# Fitting a nanobody to a Thermococcus PqqD family protein

How can one set of loops suit both the polar backbone of a strand and the oily side chains of neighboring helices? That is the problem posed by this site on a PqqD family protein from Thermococcus. Every structure and every verdict on binding here comes from computation rather than experiment.

Target sequence: MEESLLFSPFYKPKIKPLHIISYSDYALCYDYSTGRIFTVNKMGELVLKYSNGSLTIKEIANYVKKDIDEEIDIEIITKDILEFIKHLSKLGLLQNDKEACE

Starting nanobody: QVQLQESGGGLVQAGGSLRLSCAASERISSLLMMGWFRQGPGKEREFAAAIIISDGFTYYADSVKGRFTISRDNDKNTVYLQMNSLKPDDTAVYYCAAVRPSGKPSVPSLEEAEYWGQGTQVTVSS

Backbone model:
């Protein structure tokens, strides 16, 4: 069921509150709700920046493409972001990956 | 493609020390992070220590913090695990792992690392 929510073109991912410390090659993230520390790469950090509950994955992909200023196929970026969002969901890092909100 | 070879394991008395080495088949400066896992008899493999290659940042499992130190030598393409104040509970096969940088958004994880060594046995006698 939750899988179909993540496949919706209207889904707008929202990341849990994290403390993020940026470095040149990666970012350290602290999940306040679990106390876990994890890393994201620079592209992952960029996607987290836009995962605020207001943008669809396609919209996030457009912003990411613009920010990196490279000729990358938007469909490739969108697929990569979707896979990343699915990974975040598996890790319990999304606020809105469960359908329960009515 | 990245081959990792552990060495330095062996038998040691409780309270003793060992230094493990993990040599990589290519420059470790091309890797994102390296680290050590261990698997004791009848236990699941567990994280022990990690180092981020570019800046030397380190982090440890609570069970080894203060006793184990991970370090790197870029010139020798090697990561080390200095193990002090060893206990019988530290008896395990120790595995080296490595993660490459990725161009797509990712959560790099040593637990899901692409590259693993064969392991080296550490046995701590009482």

Numbering is sequential along each chain, not by an antibody scheme. Target residues are marked as such, and all others are the nanobody's. Each design is built from and compared with the working design, the best so far.

## CDR3 and its CDR2 flank

In CDR3, P105 rests against target M43, V47, D80, I81 and F84, V107 against target L91, and P108 against target V40. Would you expect P105→Y + V107→Q + P108→Y to help the nanobody engage the target? No, engagement should suffer greatly. No reliable pose emerges, perhaps because larger, more polar side chains fit these surfaces poorly.

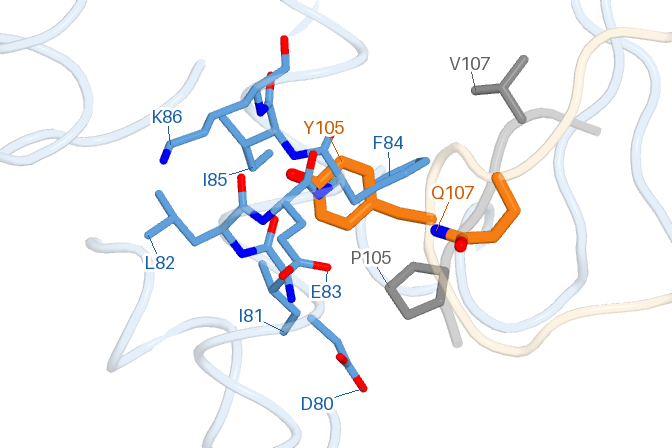
P105→Y and V107→Q, overlaid on the earlier pose near target D80, I81 and F84, with old side chains gray, new ones orange and target residues blue. These views use one predicted model apiece and draw its polar contacts as dashes; only those that persist from model to model count as bonds in the text.

Y59 in CDR2 has no lasting contact, while P108 also makes a backbone hydrogen bond to target T39. Does Y59→Q + P108→N strengthen predicted binding? Yes, and this becomes the working design. Q59 only grazes target I37, but N108 bonds to target T39 both backbone to backbone and through a second hydrogen bond. Unlike proline, asparagine has a backbone NH to offer a strand, which may contribute.

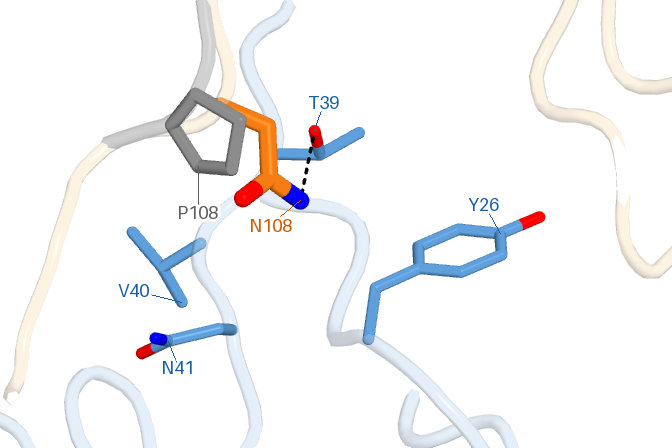
P108→N beside target T39, V40 and N41.

D55 hydrogen-bonds to target Y26, K104 touches target N41 and D80, and S109 has no steady partner. Would D55→M + K104→N + S109→T be predicted to mature affinity? Yes, modelled affinity rises, and all three are carried forward. M55 lies against target Y23 and Y26, N104 keeps the backbone bond to target N41, and T109 reaches target L91. Added nonpolar contact plausibly helps, though no single mutation can be credited.

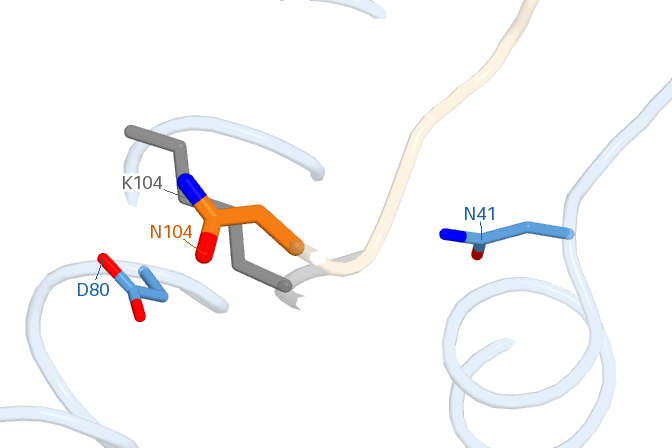
K104→N with target N41 and D80.

## Around target I37 and N41

In this working design, Q59 hydrogen-bonds to target R36 and the backbone of target G35 and I37, while S106 bonds repeatedly to target N41. Would you expect Q59→F + S106→G to help engagement? No, it should hinder it severely. F59 finds target L28, Y30 and I37, but G106 only brushes the surface. The new packing apparently cannot repay two lost sets of hydrogen bonds.

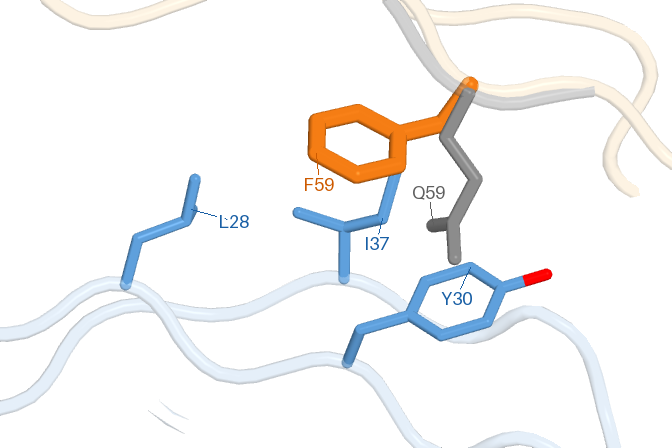
Q59→F near target L28, Y30 and I37, with the old binder overlaid on the new pose.

M55 covers two target tyrosines, Q59 holds the strand, and N104 bonds to target N41. Does restoring the originals, M55→D + Q59→Y + N104→K, strengthen predicted binding? No, it weakens it. K104 gains a salt bridge to target E83, but Y59 loses its grip and D55 leaves target Y23. Those losses seem to outweigh the charge pair.

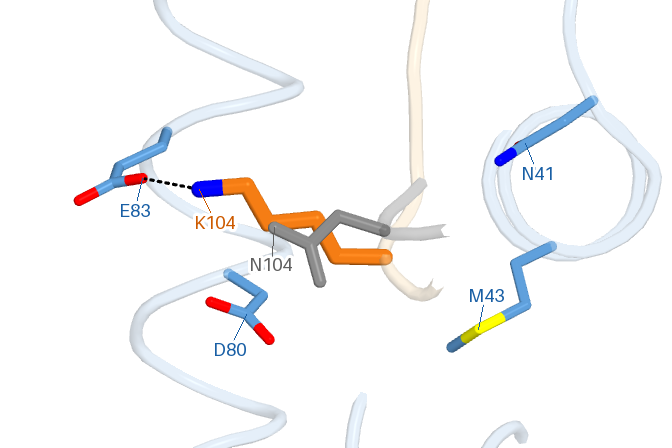
N104→K with target N41, D80 and E83.

P105 sits on target M43, D80 and F84, N108 pairs with target T39, and E112 meets target H87 and K90. Would P105→A + N108→G + E112→D be predicted to mature affinity? No, computed affinity erodes sharply. The pose becomes uncertain, possibly because trimming three side chains removes too much support.

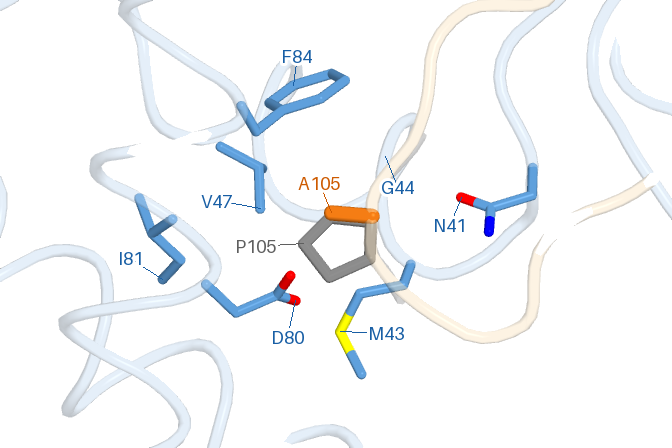
P105→A near target M43, D80 and F84.

S102 makes a backbone hydrogen bond to target N41, near P105's seat on the helices. Would you expect S102→W + P105→Y to help engagement? No, it should be much poorer. No dependable pose is found, and two large rings may crowd this turn.

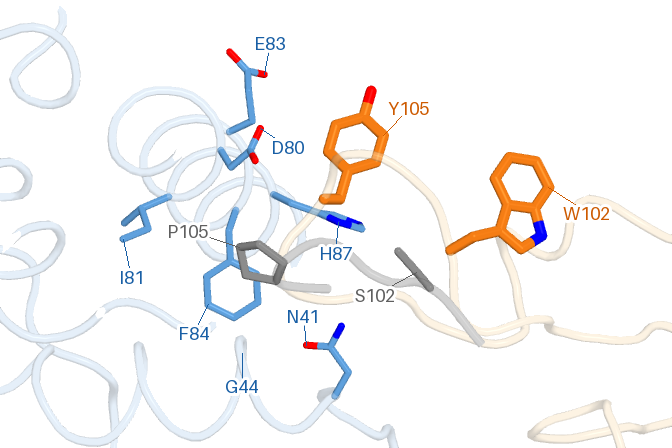
S102→W and P105→Y, overlaid on the earlier pose near target N41, D80 and F84.

## The face bearing target Y26 and R36

L32 in CDR1 touches target Y26 and T39, F57 covers target L28 and I37, and S106 bonds to target N41. Does L32→H + F57→I + S106→H strengthen predicted binding? No, it becomes far weaker. H32 adds a hydrogen bond to target T39, but I57 trades target I37 for Y23, and H106 keeps only its backbone bonds. I52 also slips off target L28 and I37, suggesting looser packing.

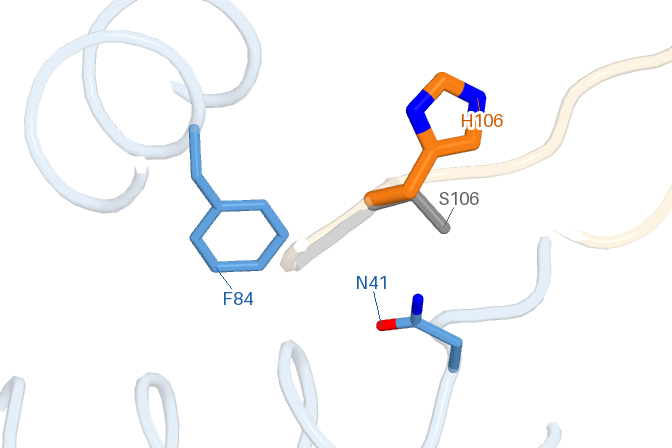
S106→H beside target N41 and F84.

Would L32→Y alone, at that same contact with target Y26 and T39, be predicted to mature affinity? No, modelled affinity drops steeply. Y32 retains only target Y26, and Q59 loses its bonds to target R36 and I37. The larger ring may shift the nanobody on the strands.

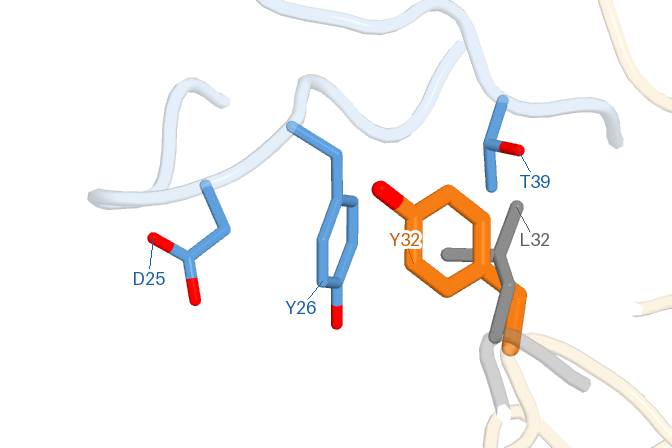
L32→Y near target D25, Y26 and T39.

E111 forms a salt bridge with target R36. Would you expect E111→D to help engagement? No, it seems unaffected, and the working design stands. The shorter acid keeps the bridge, so exact length appears to matter little here.

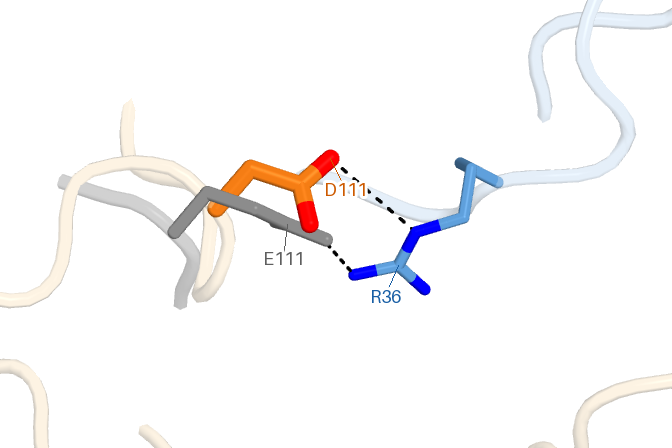
E111→D with target R36.

L32, I52 and F57 together cover target Y26, L28, I37 and T39. Does L32→M + I52→N + F57→L strengthen predicted binding? No, it falls a long way. The model cannot place the nanobody with confidence. A polar amide at 52, facing a largely nonpolar patch, is one suspect.

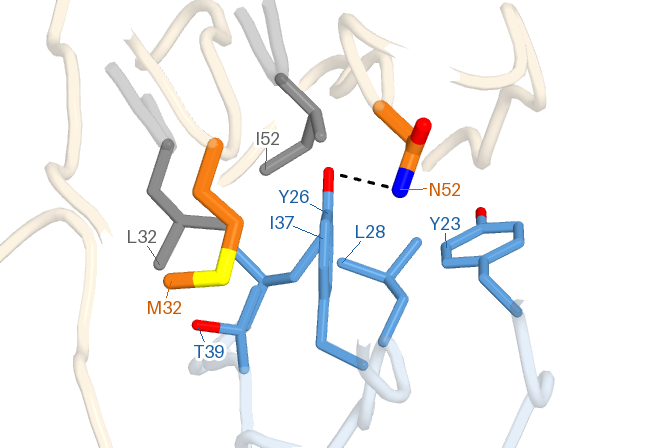
I52→N and L32→M near target Y26, L28, I37 and T39.

I52 lies on target Y26, L28 and I37, Q59 bonds to the strand, and G103 grazes target N41. Would I52→F + Q59→S + G103→L be predicted to mature affinity? No, a large loss is computed. With no trustworthy pose, crowding at 52 or 103 and serine's short reach all remain possible causes.

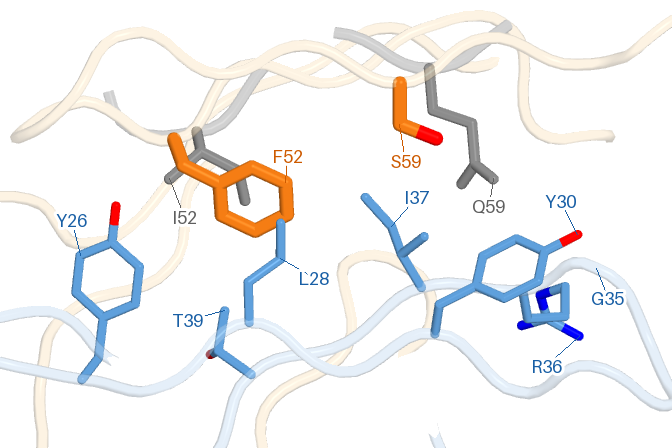
I52→F and Q59→S near target Y26, L28, R36 and I37.

## CDR3 along the helices

V107 nestles among target F38, V40, F84, H87, L88 and L91. Would you expect V107→Q to help engagement? No, it should hinder it badly. This mutation alone leaves no convincing pose, probably because a longer, polar side chain suits neither the size nor the chemistry of the pocket.

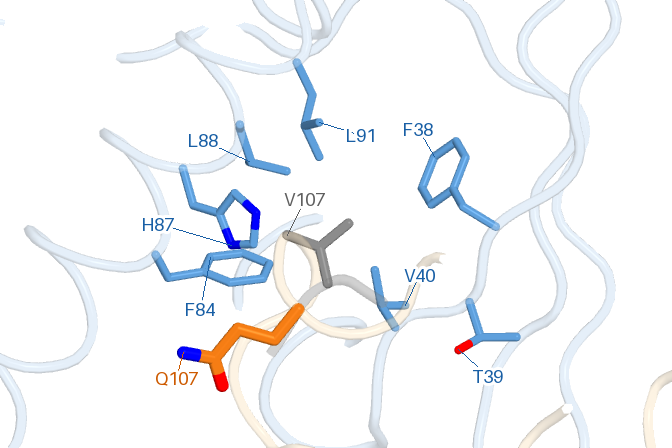
V107→Q, overlaid on the earlier pose among target F38, V40, F84, H87, L88 and L91.

P105, S106 and V107 contact the target's helices, N41 and pocket, respectively. Does P105→L + S106→T + V107→L strengthen predicted binding? No, it is much weaker. L105 leaves the helices, T106 keeps just one bond to target N41, and L107 misses target F84 and L88. Shape evidently matters as well as hydrophobicity.

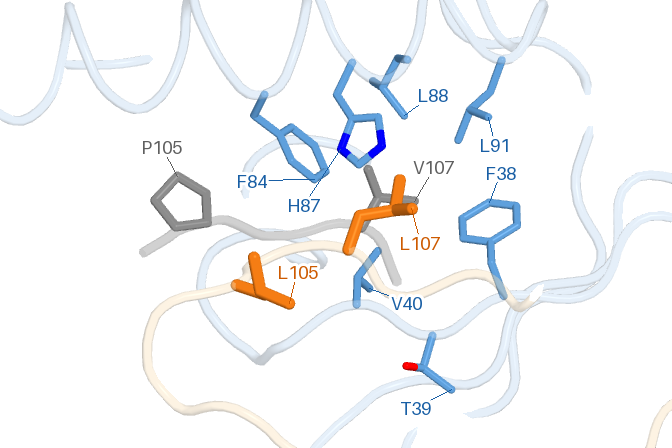
V107→L and P105→L near target F38, V40, F84 and L91.

P105 and V107 both touch target F84. Would P105→L + V107→M, with S106 left intact, be predicted to mature affinity? No, computed affinity again falls heavily. No firm pose results, consistent with a need for compact side chains at one or both positions.

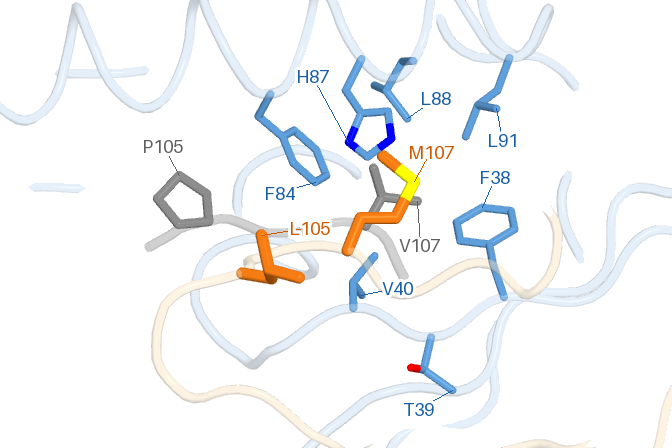
V107→M and P105→L near target F38, F84, L88 and L91.

L32 and F57 lie on the target's Y26 face, while E112 bonds to target H87 and pairs with target K90. Would you expect L32→M + F57→Y + E112→L to help engagement? No, it seems about the same, so none is kept. M32 and Y57 preserve the old contacts, and L112 leans on target H87 and L91. That packing may offset the lost salt bridge.

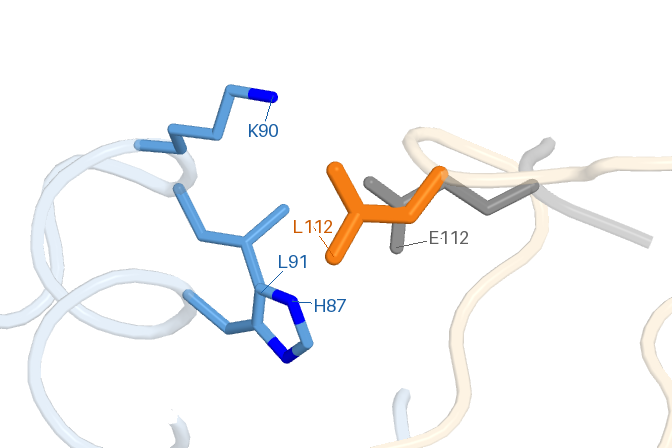
E112→L with target H87, K90 and L91.

S102 contacts target N41 through a backbone hydrogen bond. Does S102→G strengthen predicted binding? Yes, and the mutation is kept. G102 has no steady contact, but G103 now bonds to target N41, and N104 touches target M43. Glycine may let the loop settle, although its own contacts do not explain the gain.

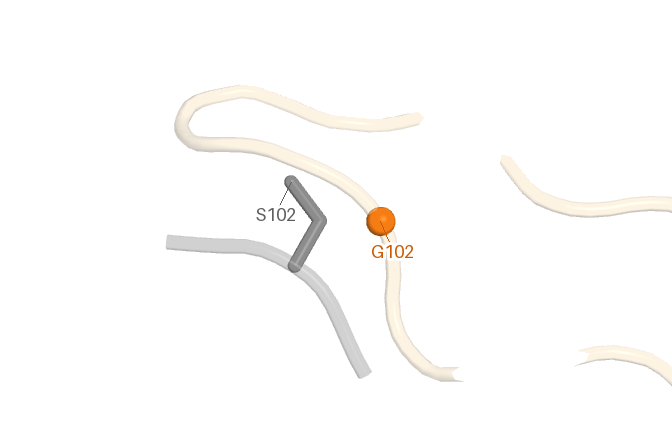
S102→G, with no target residue close enough to be drawn.

## What the target asks of a binder

The best design carries D55→M + Y59→Q + S102→G + K104→N + P108→N + S109→T. It is predicted to bind far better than the start, with a confidently modelled interface.

Final nanobody: QVQLQESGGGLVQAGGSLRLSCAASERISSLLMMGWFRQGPGKEREFAAAIIISMGFTQYADSVKGRFTISRDNDKNTVYLQMNSLKPDDTAVYYCAAVRPGGNPSVNTLEEAEYWGQGTQVTVSS

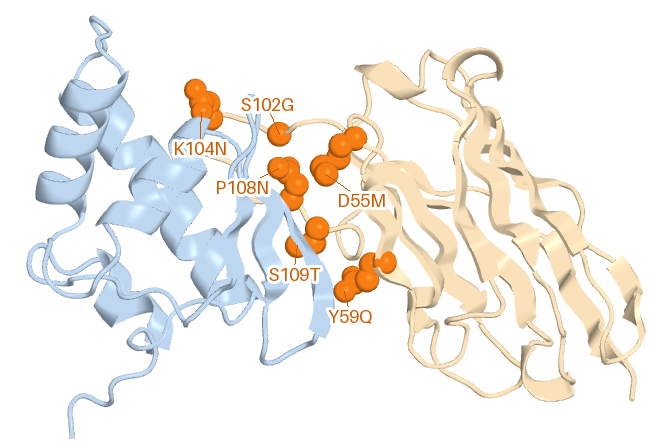
The final complex, with the target pale blue, the nanobody pale orange and changed side chains as orange spheres.

The predictions favor a compact CDR3 core: valine at 107 in the pocket around target F38, F84 and L91, and proline at 105 against the helices. Around it they favor hydrogen bonds from S106 and N104 to target N41 and from N108 to target T39, with glycine at 102 and T109 on target L91. On the strand face, they favor Q59 bonding to target G35, R36 and I37, while I52, M55 and an aromatic residue at 57 cover target Y23, Y26, L28 and I37. Several of these preferences rest on combined mutations.

The edges look more forgiving: either acid serves at 111, and methionine at 32 and leucine at 112 are tolerated in combination. The predictions argue against glutamine at 107 and tyrosine at 32, and every design that replaces P105, S106 or I52 fares far worse, though always with other mutations present.